# Reading a nanobody interface on an LprI domain

The target is a lysozyme inhibitor LprI N-terminal domain-containing protein from Halioglobus sp., possibly just one domain of it. The binder is a nanobody of 122 residues.

Target sequence: MGLALALAAASPASAQEASLQQCQSLKERIERYTALRRKGGSASRMEGWKKQLRKAEARFRELDCRAYGRELR

Starting nanobody: QVQLVESGGGSAQPGGSLRLSCAVSGSISSIESLGWFRQAPGKQRELVARIRVADGSTNYADSVKGRFTISRDNGWNTVYLQSNSLKPEDSAVYYCNVLLPSTRILDFDAYWGQGTQVTVSS

The predicted pose of the binder on its target:
Amino acid sequence: MGLALALAAASPASAQEASLQQCQSLKERIERYTALRRKGGSASRMEGWKKQLRKAEARFRELDCRAYGRELR
Amino acid sequence: QVQLVESGGGSAQPGGSLRLSCAVSGSISSIESLGWFRQAPGKQRELVARIRVADGSTNYADSVKGRFTISRDNGWNTVYLQSNSLKPEDSAVYYCNVLLPSTRILDFDAYWGQGTQVTVSS
Repeated sequence: MGLALALAAASPASAQEASLQQCQSLKERIERYTALRRKGGSASRMEGWKKQLRKAEARFRELDCRAYGRELR
Repeated sequence: QVQLVESGGGSAQPGGSLRLSCAVSGSISSIESLGWFRQAPGKQRELVARIRVADGSTNYADSVKGRFTISRDNGWNTVYLQSNSLKPEDSAVYYCNVLLPSTRILDFDAYWGQGTQVTVSS
């Protein structure tokens, strides 16, 4: 688990930087929480993962990330 | 399938205008949105403008707001980008994009044109 501390501190200032990068990050989050929910866990964990998934999906739709198509890895 | 053909690119002076057109053809039952992206050398492809078919709402990149206008004709077979007050930073290959509807959020049914070059002299 790399420490992205410098990442978090250093460069969120490029908020309008490449929607592609934002959309790629959201795709990865959607995939991660989807996989966690499929594996299962306690009711509390499952509810937390569902909330995080809904949040990521909402932002993904807001940014129209699907329009990038196969440009998303 | 779906084919997109861009036109209207070319050279402009700073402050000038170009109107890009994109003809959409092929076997299409419905379209979710139409848009324009651009890619300059050494950069990633970026959104310029989108228009959603269901309600006509539009989104623009901050860098083009107030200068560029996306529109489409009644049949949604042609989408336009009116590009005013052009700057050298607008120089790029501009790609038309069509997104087809899907019920799955990670189902990417999007199509691209071949691109049309826009060059704004410095």

The site is largely helical. On the target, I30 and F60 offer a hydrophobic patch, D64 and R66 supply charges, and A67 and Y68 face the nanobody framework. Numbering runs sequentially along each chain, without an antibody scheme.

Every structure here, and every verdict on whether binding strengthens, weakens or holds, comes from computation rather than measurement. Substitutions are always in the binder, and each design is built on and compared with the baseline, the best design so far.

## CDR1 and the CDR3 loop

What happens with E32Q+I105W? In CDR1, E32 forms a salt bridge with target R66, while I105 in CDR3 rests against target E57, F60 and R61.

Prediction: The pair is computed to be unfavorable, and no reliable pose emerges. Glutamine gives up the charge and tryptophan may crowd the helix, but either could be responsible.

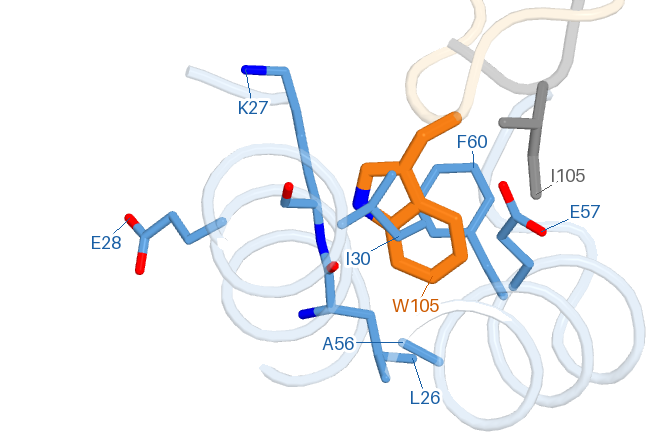
I105W on the earlier pose near target I30, E57 and F60, with the old side chain gray, the new one orange and target residues blue. The close-ups each come from a single predicted structure, whose polar contacts are dashed; the text goes by what most predictions agree on, which may be fewer bonds.

How does S29D+A54S fare? Neither S29 in CDR1 nor A54 in CDR2 has a steady partner on the target.

Prediction: Predicted affinity is essentially unchanged, and the baseline stays. The new residues also make no lasting contact, which probably explains the tolerance.

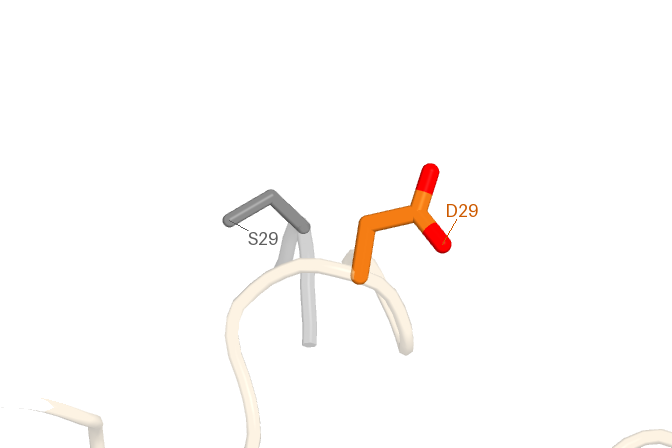
S29D, with no target residue close enough to draw.

What about L100V+S102E+L106R+F108L, all in CDR3? The L100 backbone hydrogen-bonds to target R66, which S102 grazes. L106 meets target I30 and F60, and F108 lies against target K27, F60, R66, G69 and L72.

Prediction: Predicted affinity falls, and the placement becomes uncertain. Putting a charge on the hydrophobic patch while shrinking its aromatic neighbor plausibly spoils the packing.

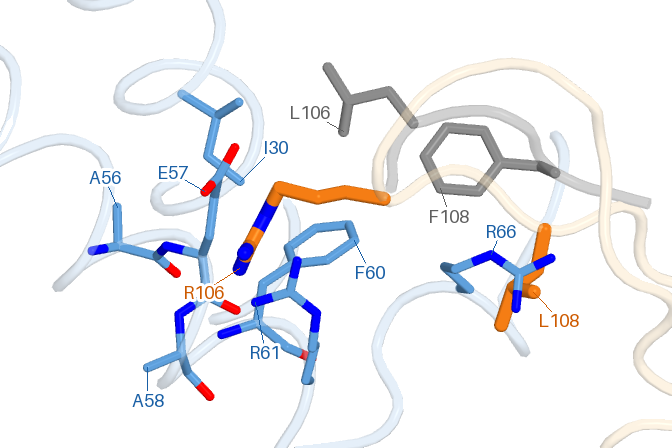
F108L and L106R on the earlier pose near target I30, F60 and R66.

Does L100I+R104T matter? L100 reaches target R66 through its backbone, and R104 only brushes that residue.

Prediction: The design is predicted to diminish binding and has no dependable pose. Both newcomers branch at the beta carbon, which might alter the loop's shape, though the contacts do not settle this.

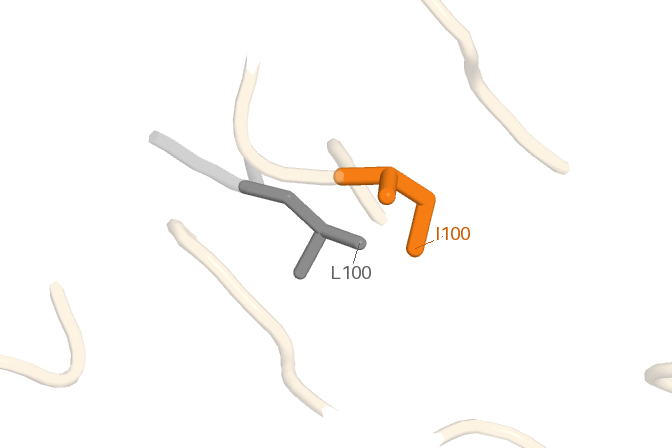
L100I, with no target residue near enough to show.

Can two isomers trade places, as in I105L+L106I? I105 covers target E57, F60 and R61, and L106 covers target I30 and F60.

Prediction: The swap is computed to be unfavorable, leaving the docking unresolved. Size and hydrophobicity are conserved, so side-chain shape probably matters at one or both positions.

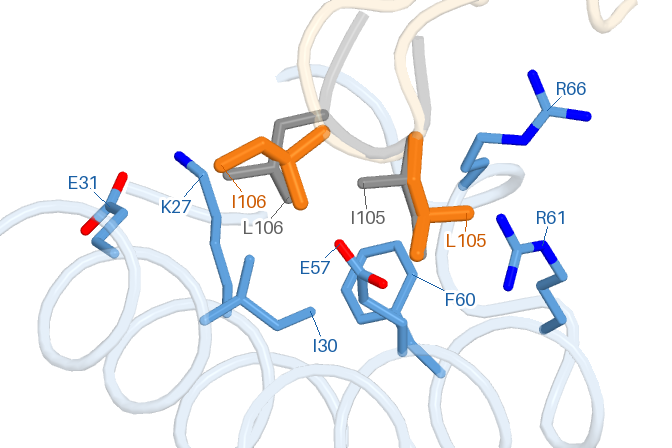
I105L and L106I near target I30, E57, F60 and R61.

## The flanks of CDR3 and the CDR2 face

What follows from N97G+L99V? Early in CDR3, N97 hydrogen-bonds to the backbone of target A67, and L99 leans on target R66 and A67.

Prediction: Predicted binding holds about level, so the baseline is retained. G97 loses the contact, V99 keeps both partners, and L106 gains packing on target K27. The N97 bond appears dispensable here.

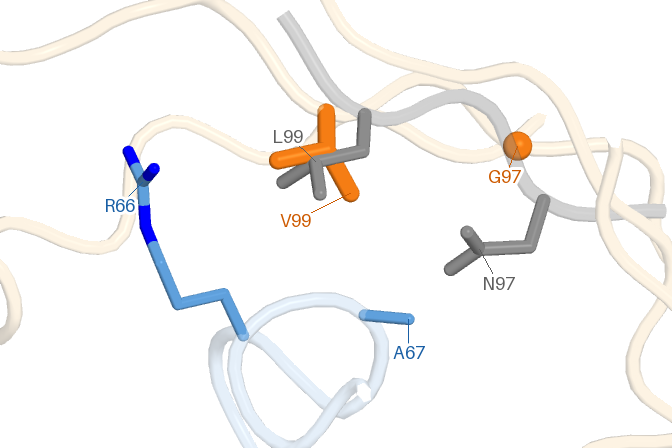
L99V and N97G beside target R66 and A67.

And N59L+N97S+L99A+L106F? N59 in CDR2 hydrogen-bonds to target D64. N97 bonds to target A67, L99 touches target R66 and A67, and L106 sits on target I30 and F60.

Prediction: Predicted affinity falls, with no trustworthy pose. Leucine cannot replace the N59 hydrogen bond, alanine offers less surface, and phenylalanine may fit poorly; their effects cannot be separated.

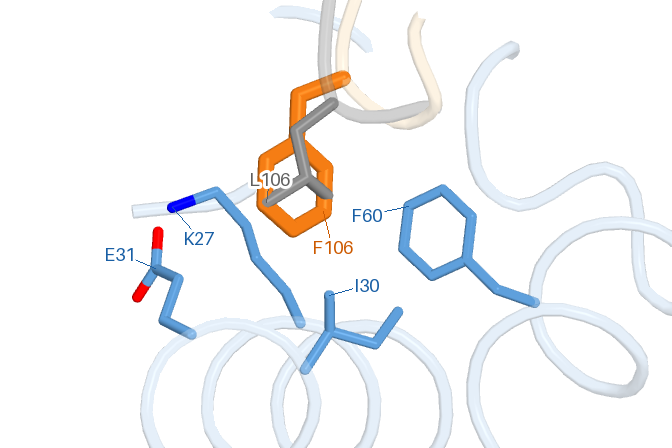
L106F near target K27, I30, E31 and F60.

Where does R52E+P101I+F108L+D109E lead? R52 in CDR2 forms a salt bridge with target D64, and F108 spreads across target F60 and its surroundings. P101 and D109 scarcely reach target R66.

Prediction: This set is predicted to diminish binding, and the complex is poorly defined. Likely liabilities are an acid facing target D64 and the missing aromatic ring.

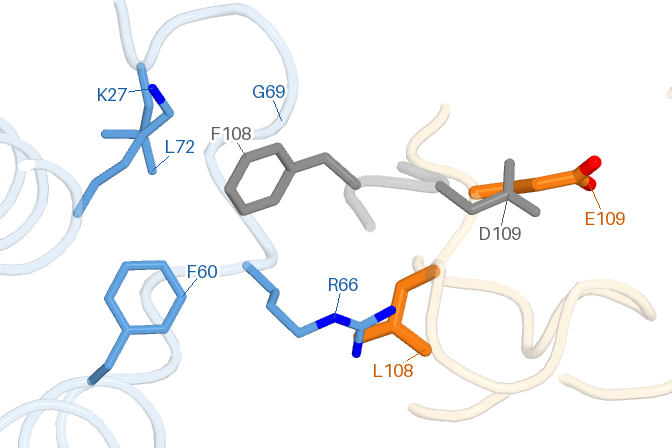
F108L and D109E on the earlier pose near target F60, R66 and L72.

What does S102E+F108Y do? S102 skims target R66, while F108 nestles among target K27, F60, R66, G69 and L72.

Prediction: The result is computed to be unfavorable, without a settled pose. Tyrosine's hydroxyl may be hard to bury, but S102E also appears in an earlier unfavorable design and could be the cause.

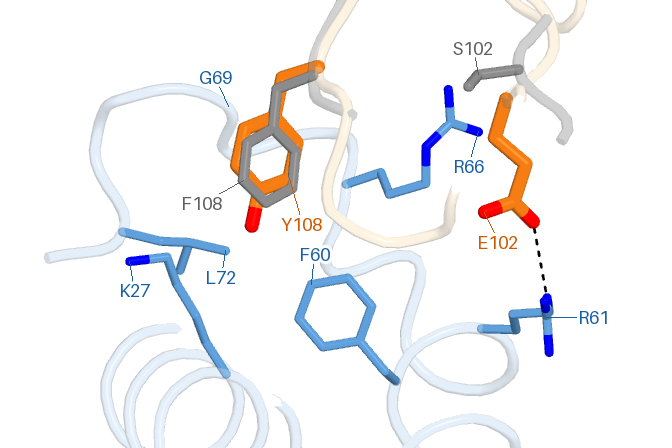
F108Y and S102E near target F60, R61, R66 and L72.

How about rewriting a stretch with L99E+L100I+P101W+S102Y? L99 contacts target R66 and A67, the L100 backbone bonds to target R66, and P101 and S102 lie at its margin.

Prediction: Predicted affinity drops, and no clear arrangement is found. A charge at a packing position and two bulky aromatics may disturb the loop around the target arginine.

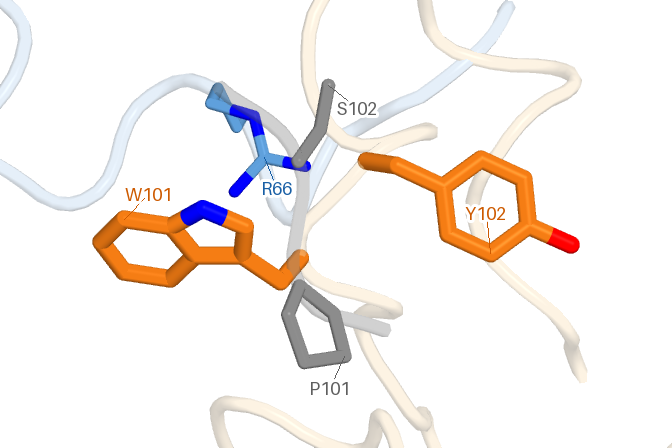
P101W and S102Y on the earlier pose beside target R66.

What comes of R50K+R52E in CDR2? R50 lies against target D64 and A67, and R52 pairs with the charge of target D64.

Prediction: The pair is predicted to diminish binding and yields no credible pose. Lysine stays positive, so repulsion between E52 and target D64 is the simpler explanation, though it is not isolated.

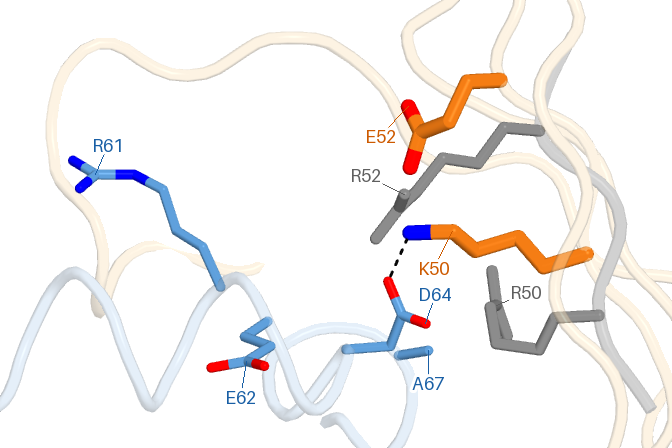
R50K and R52E near target E62, D64 and A67.

## CDR3 along target R66

How does the loop respond to S102G+I105L+D107E+A110P? I105 meets target E57, F60 and R61, and the D107 backbone bonds to target R66. S102 grazes target R66, as does A110, which also skirts target A67 and G69.

Prediction: Predicted affinity falls, and the binder's position is uncertain. Glycine loosens a backbone and proline restricts it, so the loop's geometry may change.

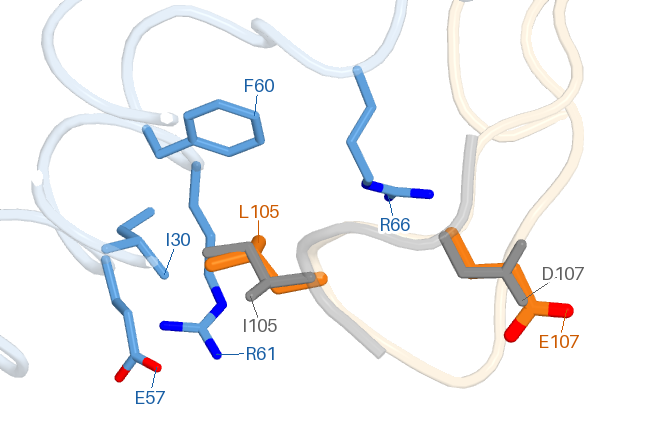
I105L and D107E near target F60, R61 and R66.

What is the effect of L99R+D107Y? L99 presses on target R66 and A67, while D107 bonds to target R66 through its main chain.

Prediction: The design is computed to be unfavorable and lacks a firm pose. Adding a positive charge and removing a negative one beside a target arginine is plausibly a poor electrostatic match.

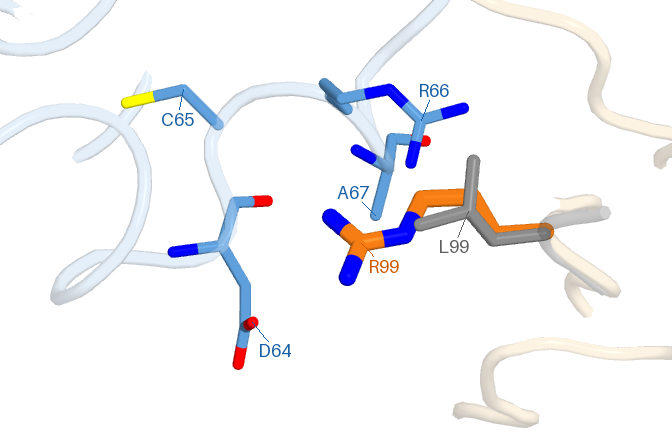
L99R on the earlier pose near target D64, R66 and A67.

What if the substitutions are I105V+D107L? I105 rests on target E57, F60 and R61, and D107 makes its backbone bond to target R66.

Prediction: Predicted affinity declines, with no pose to rely on. Leucine could make the same backbone bond, so aspartate may help shape the loop, but valine's share is unknown.

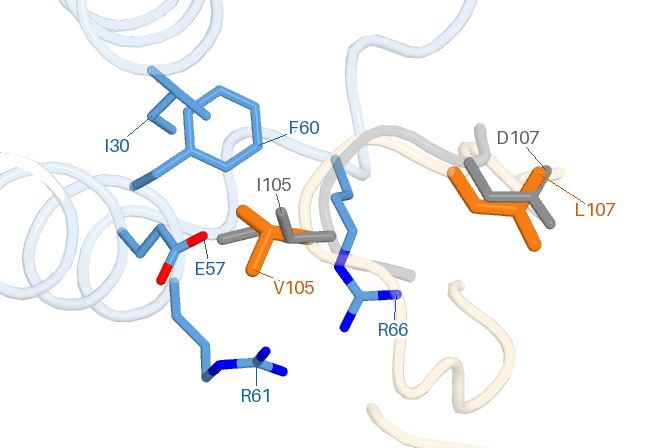
I105V and D107L near target E57, F60, R61 and R66.

## CDR2 and the middle of CDR3

What happens with R50N+V53T+A54S+T103P? R50 touches target D64 and A67. V53 and A54 in CDR2 and T103 in CDR3 have no steady target contact.

Prediction: The combination is predicted to boost binding and becomes the baseline. N50 hydrogen-bonds to target D64 and the backbone of target E62, while the other substituted residues still lack steady partners. Binder S33 gains a bond to target D64, R52 bonds to the target R61 backbone, and L47 meets target L63; N97 loses its bond. The new polar network may help, or P103 may steady the loop.

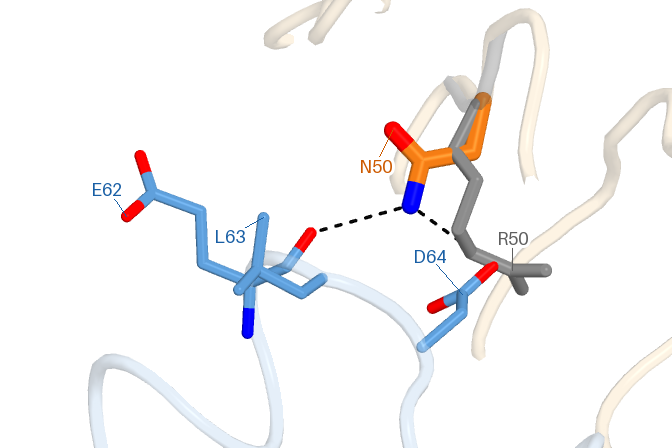
R50N near target E62, L63 and D64, with the old binder laid onto the new pose.

How does E32L+N50M+N97M+I105V compare? E32 pairs with target R66, N50 bonds to target E62 and D64, and N97 barely reaches target A67. I105 covers target I30, E57, F60 and R61.

Prediction: Predicted affinity falls sharply, and no convincing pose remains. Hydrophobic replacements for E32 and N50 probably remove polar anchors on both central target charges at once.

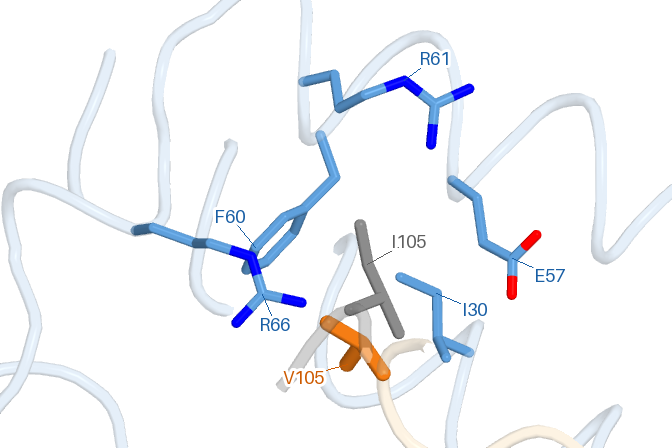
I105V near target I30, E57, F60 and R61.

What about N50R+P101R? N50 bonds to target D64 and the target E62 backbone, while P101 just brushes target R66.

Prediction: The pair is computed to be favorable and is carried forward. The pose shifts, and R50 forms a salt bridge with target D64 and packs on target A67; R101 has no steady partner. Binder D109 pairs with target R70, and the I105 backbone bonds to target R66. Contacts from S33 to target D64, F37 to target A67 and L47 to target L63 disappear. Since arginine can return, N50 seems inessential to the earlier gain.

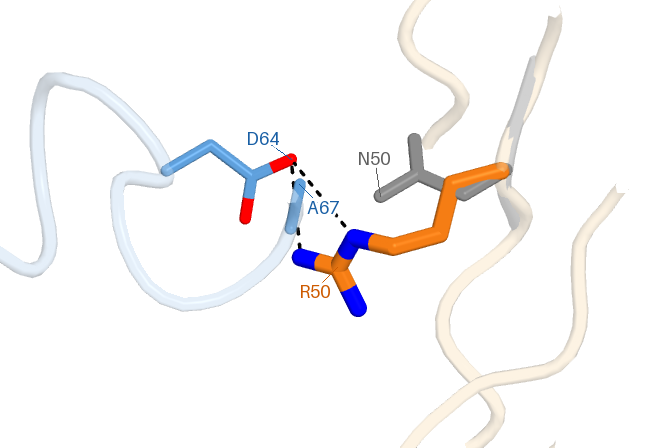
N50R near target D64 and A67, with the old binder laid onto the new pose.

Where does R101D+I105V leave things? R101 has no lasting contact. I105 packs on target E57, F60 and R61 and bonds through its backbone to target R66.

Prediction: Predicted affinity rises, giving a new baseline. V105 keeps those contacts, and D101 has no steady partner. Framework D62 now packs on target Q16 and bonds to its backbone, and the S102 backbone bonds to target R61, while F108 leaves target L72. An acid may better suit this arginine-rich surface. Valine also appears in unfavorable designs, so it cannot be credited alone.

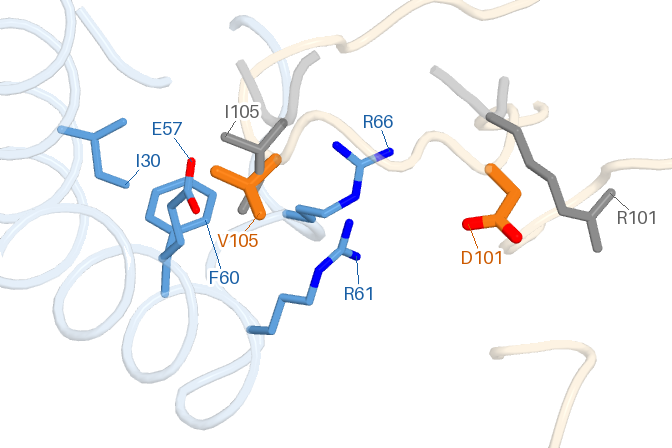
I105V and R101D, with target E57, F60, R61 and R66 nearby.

What does V105P+D109N bring? V105 packs on target E57, F60 and R61 and bonds to target R66 through its backbone, while D109 now only grazes target R70.

Prediction: The pair is predicted to diminish binding greatly, and the pose becomes indeterminate. Proline lacks an amide hydrogen and constrains the backbone, possibly disrupting the bonds to target R66. The lost charge may also contribute.

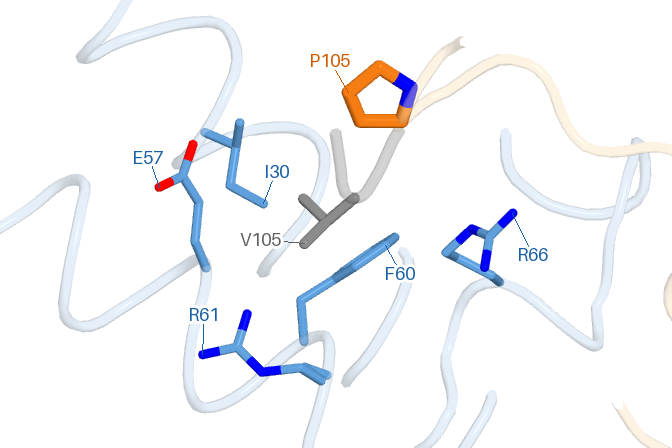
V105P near target E57, F60, R61 and R66.

## The interface as a whole

The best design carries V53T+A54S+P101D+T103P+I105V relative to the start. Its predicted binding is far better, though the modelled interface is only moderately confident.

Final nanobody: QVQLVESGGGSAQPGGSLRLSCAVSGSISSIESLGWFRQAPGKQRELVARIRTSDGSTNYADSVKGRFTISRDNGWNTVYLQSNSLKPEDSAVYYCNVLLDSPRVLDFDAYWGQGTQVTVSS

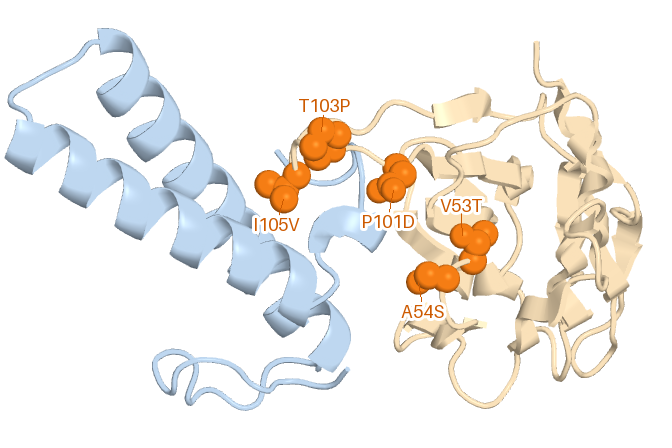
The final complex, with the target pale blue, the binder pale orange and side chains that differ from the start as orange spheres.

The predictions favor a binder that surrounds target R66 with an acid at position 32 and backbone hydrogen bonds from CDR3 positions 100, 104, 105 and 107. Target D64 suits polar partners: arginine or asparagine at binder position 50, and asparagine at 59.

For the patch around target F60, they favor isoleucine or valine at 105, L106 and F108, with leucine or valine at 99 against target R66. In the framework, F37 and L47 cover target Y68, and D62 reaches target A15 and Q16. Positions without steady contacts, such as 53, 101 and 103, are worth varying, since they may act indirectly.

Because substitutions come in groups, the cautions are inferences. The predictions argue against neutralizing E32, placing an acid at 52, putting charges at 99 or 106, introducing tryptophan or proline at 105, and replacing L100, D107 or F108.